Student: The target is a PqqD family protein from Paracoccaceae, possibly one domain of it: MMRAIVTCEFRGGIMQASIDRNAIYRASVSAIESRLGDETVLLHVVSGTYFGLDLVGSLIWSRMKIGETLGDVCVSVRDHFPSAPPGLETDVAAFMEQLIAQDLIEEIT

The starting nanobody is: QVQLVESGGGLVQAGGSLRLSCAASGFRYPIDLSAWYRQAPGKEREWVAAIENDTGETKYADSVKGRFTISRDNAKNTVYLQMNSLKPEDTAVYYCYVRKFMSYWGQGTQVTVSA

Predicted starting complex, target first:
């Protein structure tokens, strides 16, 4: 299976993230969401682990679960948080990989 | 897999010192906030100290100011809590906490301060 590799210019080098920028993701069937204002709490029902999302993490989550691409998610984050530091796209991609590894999101196939 | 591994807890006499460590691994991005919380038996978990990764800015609960120092080694992705002049009321399970996009908790390390 061929994956598109997200490559980002990092200061002094090139960083690669393994997330497929063309893939569409959804909330894992094991993830239950609860909202507290602008912040999100996730429960992984198999492990019983709770995860709290901060404001930026909550925004990323809300956009990913409705099928937005990495690029669209990054635009949304910059629009809501214009002071976001350089390297946002790399950090967002790495966060998405971490959500996959924790079985909180899954790729639609 | 994200892991927070706490160490450095134990039994110490009042007036003594301990240094807690929390090594973070499995993160695919840099953490922005690290903190320590503690929970004594029968009490709610309370915040103790925090450090902002980018600025190095620290904040402390009033009950520990002047006695505890939080610090971070970014190269080791490790946060520390130096606890001096320990008192019996400092007895608790100490929890490491880190955050960026999502929050993570350690499993805790016991600190017991005997009179």
């Amino acid at each position: 299976m061929m994956r598109a590799i997200v490559t980002c210019e990092f200061r002094g080098g090139i960083m690669q993230a393994s997330i497929d920028r063309n893939a569409i993701y959804r909330a894992s069937v094991s993830a239950i969401e609860s909202r507290l204002g602008d912040e999100t709490v996730l429960l992984h029902v198999v492990s019983g682990t709770y995860f709290g999302l901060d404001l930026v993490g909550s925004l990323i989550w809300s956009r990913m679960k409705i099928g937005e691409t990495l690029g669209d998610v990054c635009v949304s984050v910059r629009d809501h948080f214009p002071s976001a530091p350089p390297g946002l796209e790399t950090d967002v991609a790495a966060f998405m990989e971490q959500l996959i590894a924790q079985d909180l999101i899954e790729e639609i196939t | 897999q994200v892991q927070l591994v706490e160490s450095g807890g134990g039994l110490v006499q009042a007036g003594g010192s301990l240094r807690l460590s929390c090594a973070a691994s499995g993160f695919r991005y840099p953490i922005d906030l690290s903190a320590w919380y503690r929970q004594a038996p029968g009490k709610e978990r309370e915040w103790v100290a925090a450090i902002e990764n980018d600025t190095g800015e620290t904040k402390y609960a009033d009950s520990v100011k002047g006695r505890f120092t939080i610090s971070r080694d970014n190269a080791k992705n490790t946060v520390y809590l130096q606890m001096n002049s320990l008192k019996p009321e400092d007895t608790a399970v100490y929890y490491c906490y880190v955050r960026k996009f999502m929050s993570y908790w350690g499993q805790g390390t016991q600190v017991t301060v005997s009179a």

Where does it sit?

Tutor: Against target helices and a neighbouring strand and loop, mainly through its CDR1 and CDR3 loops. Every structure and outcome here is computed, with no binding measurements behind it. Numbering runs sequentially along each chain, without an antibody scheme.

Student: The first round mutates binder arginine 28 to tyrosine, proline 30 to alanine and arginine 99 to lysine. Is binding predicted to be tighter?

Tutor: Yes, tighter, and this becomes the working design. In CDR1, Tyr28 gives up a salt bridge to target Glu97 but extends its packing to target Met15, Gln16 and Ala17. Ala30, like the proline, hardly reaches the target. In CDR3, Lys99 forms a salt bridge with target Asp54. No single mutation can take the credit.

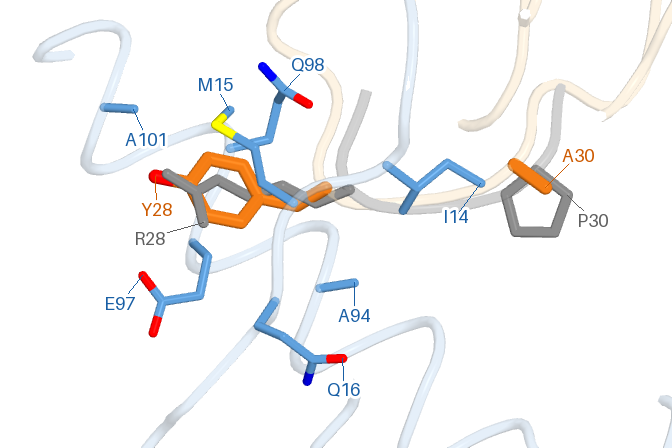
Arginine 28 to tyrosine and proline 30 to alanine near target Met15, Glu97 and Gln98, with old side chains gray, new ones orange and target residues blue. The close-ups each come from a single predicted structure, whose polar contacts are dashed; the text goes by what most predictions agree on, which may be fewer bonds.

Student: Does serine 103 to histidine make a better predicted binder?

Tutor: Yes, far better, and it is kept. This CDR3 residue retains its backbone hydrogen bond with target Gly52, while the ring adds packing on target Gly52 and Asp54 and a hydrogen bond to target Glu39. The longer polar side chain probably reaches what serine cannot. The pose also shifts, and CDR1 leaves target Met15.

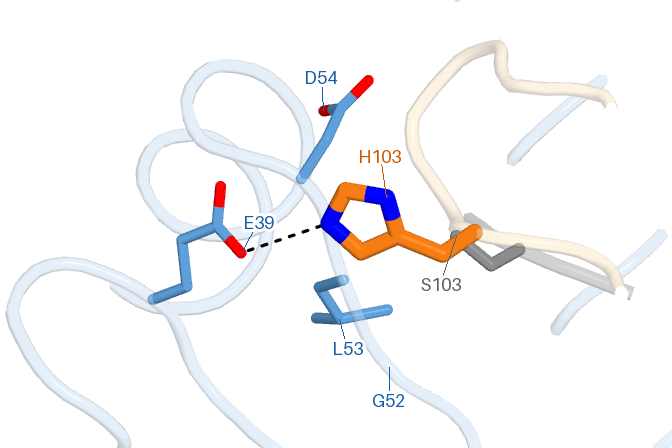
Serine 103 to histidine beside target Glu39, Gly52 and Asp54.

Student: Tyrosine 28 to asparagine with phenylalanine 101 to tyrosine would impair recognition. True?

Tutor: True in the prediction, so both are dropped. Asn28 only grazes target Ala94, where tyrosine also covered Glu97 and Gln98. Tyr101 keeps phenylalanine's contacts, so lost CDR1 packing is a plausible cause, though an unwelcome hydroxyl remains possible.

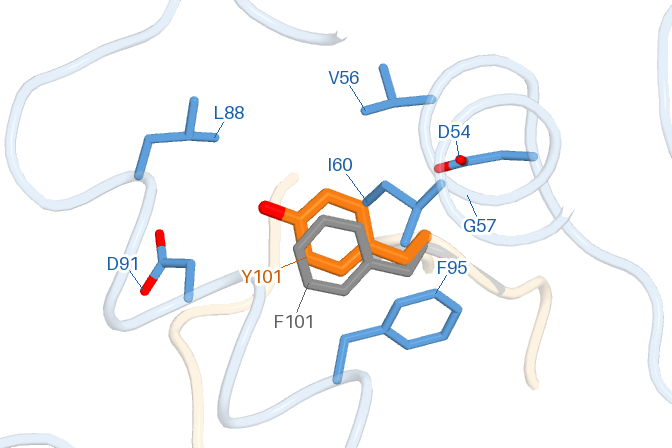
Phenylalanine 101 to tyrosine among target Val56, Ile60 and Phe95.

Student: Is tyrosine 28 to threonine with histidine 103 to serine bad news for binding?

Tutor: Yes, the prediction is far worse, and we discard the pair. No reliable pose emerges. Reversing the histidine gain probably matters, and threonine offers less packing surface than tyrosine.

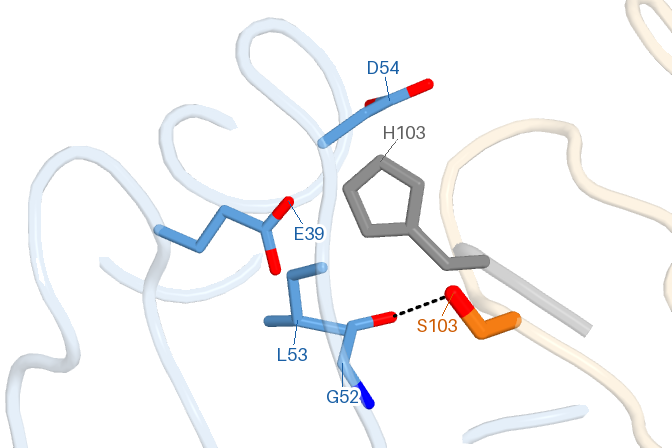
Histidine 103 to serine near target Glu39 and Gly52.

Student: How would you characterise tyrosine 29 to histidine with tyrosine 104 to isoleucine?

Tutor: Unfavourable: predicted binding suffers, and the working design stands. Both binder tyrosines hydrogen-bond to target Gln98, and neither replacement does. His29 also loses target Phe95, keeping Ala94, while Ile104 finds no lasting contact.

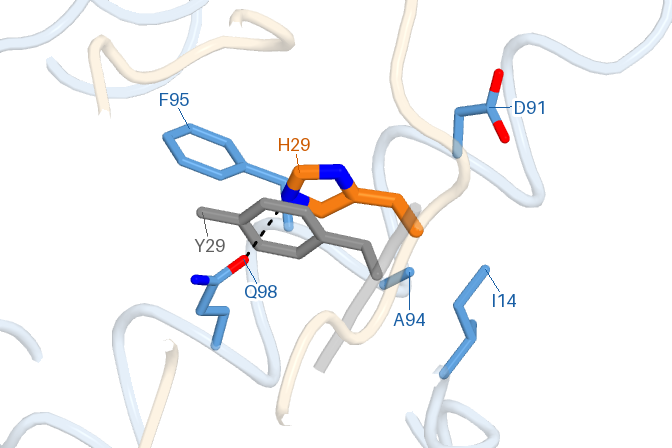
Tyrosine 29 to histidine near target Ala94, Phe95 and Gln98.

Student: Do tyrosine 28 to glutamate, lysine 100 to glutamine and methionine 102 to glutamate reduce affinity?

Tutor: Yes, predicted affinity falls sharply, with no dependable pose, so none is kept. Binder Lys100 pairs with target Asp91, and Met102 rests on the hydrophobic target residues Phe51, Leu53, Phe95 and Leu99. Removing that salt bridge and putting charge on an oily patch are both likely costly.

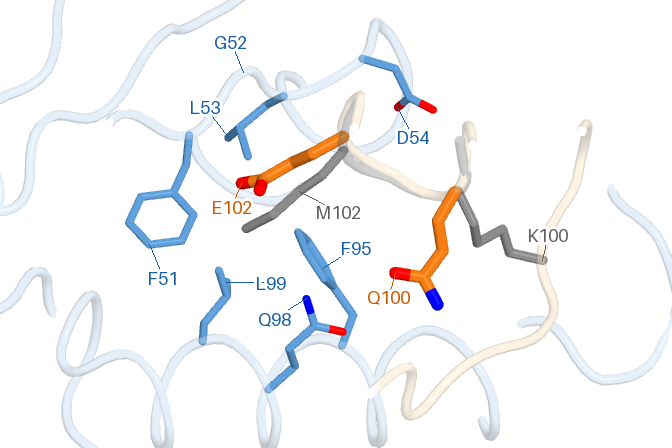
Methionine 102 to glutamate and lysine 100 to glutamine, overlaid on the earlier pose near target Phe51, Asp54 and Phe95.

Student: With tyrosine 28 to threonine, lysine 99 to arginine and histidine 103 to serine, is binding tighter?

Tutor: No, it is predicted to be much weaker, and the variant is set aside without a trustworthy pose. Arginine preserves the charge facing target Asp54 but evidently cannot offset losing both rings.

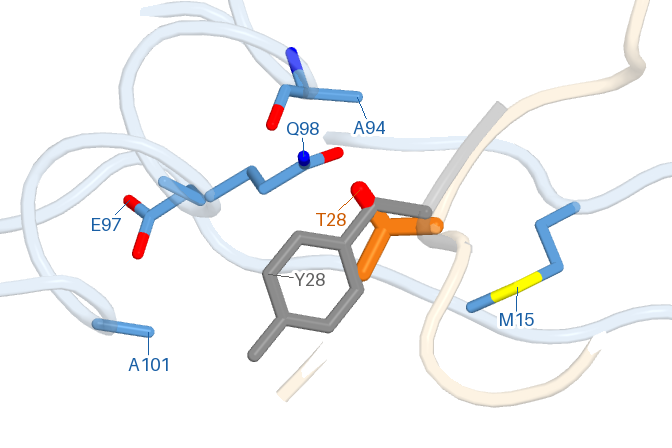
Tyrosine 28 to threonine, overlaid on the earlier pose near target Ala94, Glu97 and Gln98.

Student: Do tyrosine 29 to threonine, lysine 100 to arginine and histidine 103 to leucine give a better predicted binder?

Tutor: No, a far worse one, which we leave behind. Leu103 keeps the packing and backbone bond but cannot hydrogen-bond to target Glu39. Arg100, though still positive, loses the salt bridge to target Asp91. Thr29 touches that aspartate instead of target Ala94, Phe95 and Gln98.

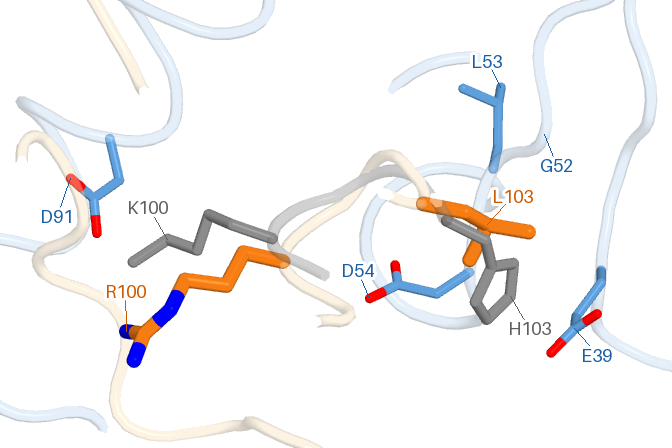
Histidine 103 to leucine and lysine 100 to arginine near target Glu39, Asp54 and Asp91.

Student: Phenylalanine 101 to tryptophan would impair recognition. True?

Tutor: True, as modelled, so phenylalanine stays. Tryptophan retains the pocket contacts, including target Val56, Ile60 and Phe95, and adds Leu88. The contacts don't explain the decline, though the shifted pose may mean the ring is too bulky.

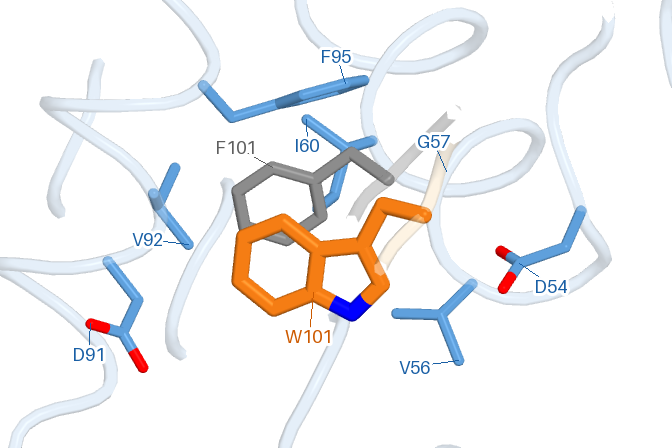
Phenylalanine 101 to tryptophan among target Val56, Ile60 and Phe95.

Student: Is phenylalanine 101 to histidine bad news?

Tutor: Yes, very bad in the prediction, and it is rejected. Histidine gains a hydrogen bond to target Asp91 but loses packing on target Ile60 and Val92. The pose moves, and binder Tyr29 and Tyr104 lose their bonds to target Gln98. A smaller, polar ring seems ill suited to this largely hydrophobic pocket.

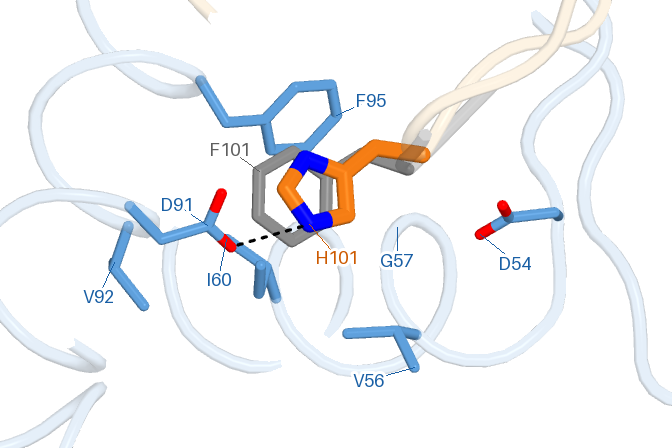
Phenylalanine 101 to histidine near target Ile60, Asp91 and Val92.

Student: What is the effect of tyrosine 29 to asparagine with lysine 99 to arginine?

Tutor: Favourable: predicted binding improves, and both enter the working design. Asn29 trades the bond to target Gln98 for hydrogen bonds to the backbone of target Asp91 and Phe95, still packing on Ala94. Arg99 keeps the salt bridge to target Asp54 and adds packing there. Either or both could be responsible.

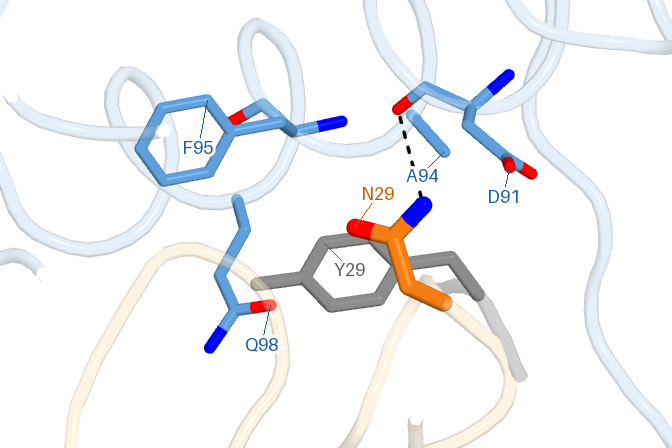
Tyrosine 29 to asparagine beside target Asp91, Ala94 and Phe95.

Student: Does methionine 102 to phenylalanine reduce affinity?

Tutor: Yes, predicted affinity decreases, so methionine remains. The ring keeps the hydrophobic contacts and adds target Gln98, but the pose shifts: binder Tyr28 loses target Ala101, and binder Asn29 loses target Ala94. Flexible methionine may fit without displacing CDR1.

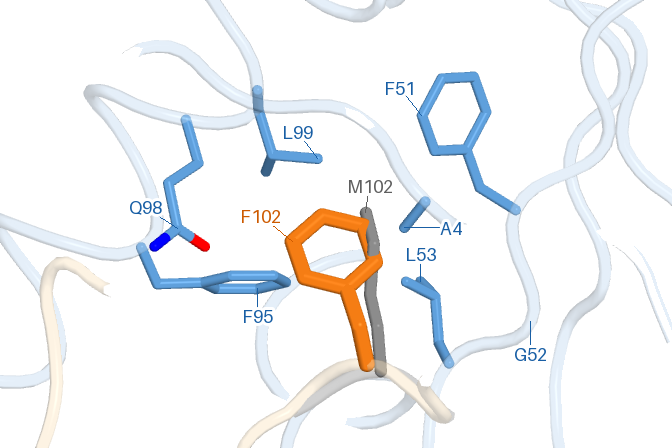
Methionine 102 to phenylalanine among target Phe51, Leu53 and Phe95.

Student: Do asparagine 29 to arginine and arginine 99 to glycine tighten binding?

Tutor: No, they are predicted to weaken it greatly, leaving no credible pose, and neither is retained. Glycine cannot form the salt bridge to target Asp54, and arginine may be too long to copy asparagine's bonds to the target backbone.

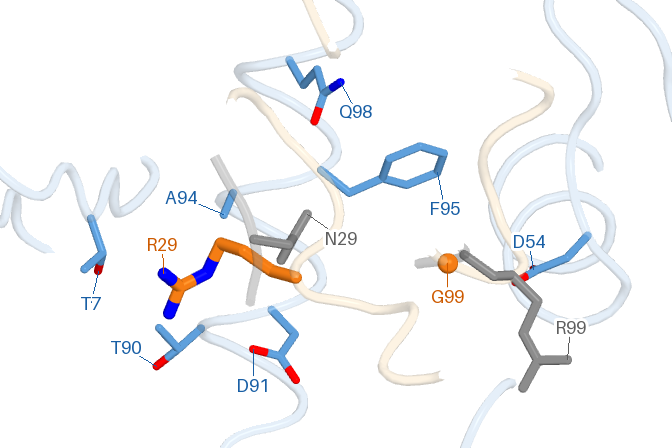
Asparagine 29 to arginine and arginine 99 to glycine, overlaid on the earlier pose near target Asp54, Asp91 and Phe95.

Student: Do tyrosine 28 to proline, asparagine 29 to serine and phenylalanine 101 to tyrosine make a better predicted binder?

Tutor: No, a worse one, so the working design holds. Pro28 keeps only target Ala94, and Ser29 touches target Asp91 without asparagine's hydrogen bonds. Tyr101 again preserves the pocket contacts, suggesting, without proving, that the cost lies in CDR1.

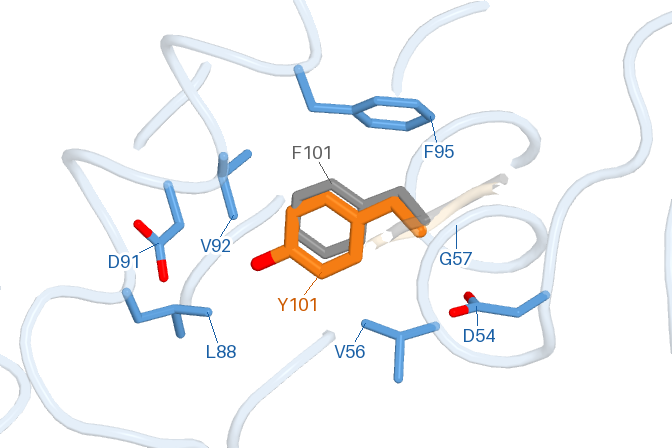
Phenylalanine 101 to tyrosine near target Val56, Val92 and Phe95.

Student: Tyrosine 28 to threonine, methionine 102 to glutamine and tyrosine 104 to threonine would impair recognition. True?

Tutor: True, severely so in the prediction, and all are dropped. No pose is convincing. Both binder tyrosines contact target Gln98, which short threonines may not reach, and glutamine brings a polar amide to methionine's hydrophobic patch.

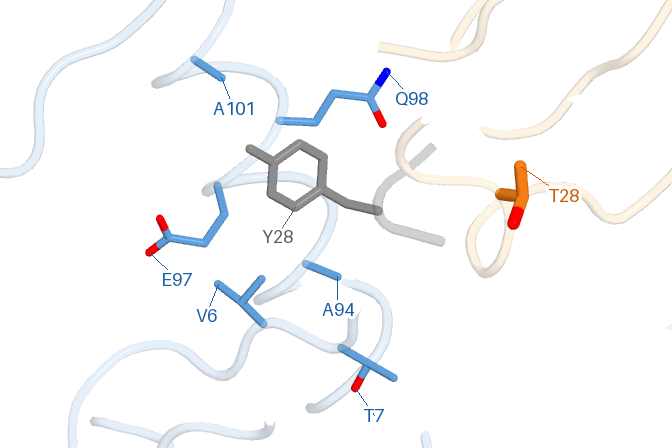
Tyrosine 28 to threonine, overlaid on the earlier pose near target Glu97, Gln98 and Ala101.

Student: Is tyrosine 28 to arginine with phenylalanine 101 to leucine bad news?

Tutor: Yes, predicted binding is far poorer, with no settled pose, so neither is adopted. Leucine may underfill the target pocket, but arginine also removes tyrosine's flat packing surface, and their effects cannot be separated.

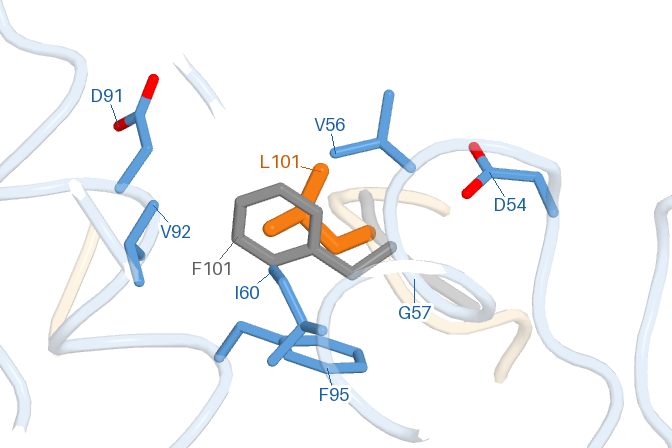
Phenylalanine 101 to leucine among target Val56, Ile60 and Phe95.

Student: Which design is best overall?

Tutor: The one with tyrosine 28, asparagine 29, alanine 30 and histidine 103, and arginine restored at 99. It is predicted to bind far better than the start, with moderate confidence in its interface: QVQLVESGGGLVQAGGSLRLSCAASGFYNAIDLSAWYRQAPGKEREWVAAIENDTGETKYADSVKGRFTISRDNAKNTVYLQMNSLKPEDTAVYYCYVRKFMHYWGQGTQVTVSA

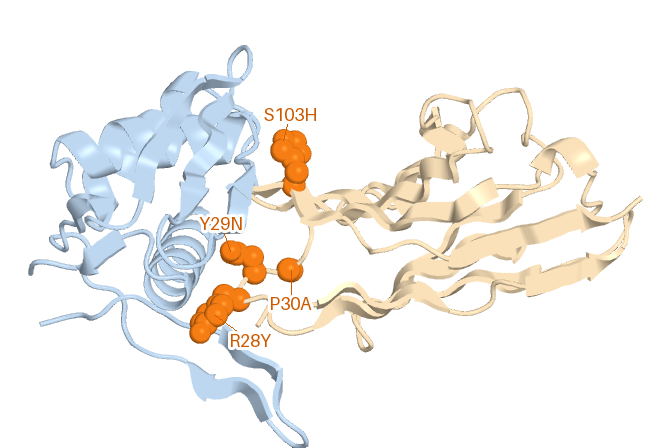
The final complex, with the target pale blue, the binder pale orange and side chains differing from the start as orange spheres.

Student: So what does this target want?

Tutor: The predictions favor a closely fitted hydrophobic centre in CDR3: Phe101 in the pocket around target Val56, Ile60 and Phe95, and Met102 against target Phe51 and Leu53. Around it, they favor binder side chains that complement the target's acids: His103 for Glu39, the clearest single gain, arginine or lysine at 99 for Asp54, and Lys100 for Asp91. Along the target helix bearing Gln98, they favor binder Tyr28 for packing and Asn29 and Tyr104 for hydrogen bonds, although that evidence comes from combined mutations.

They disfavor extra bulk or polarity at binder positions 101 and 102, small residues at 28 and 103, and losing the salt bridges. Extra contacts alone do not ensure better predicted binding.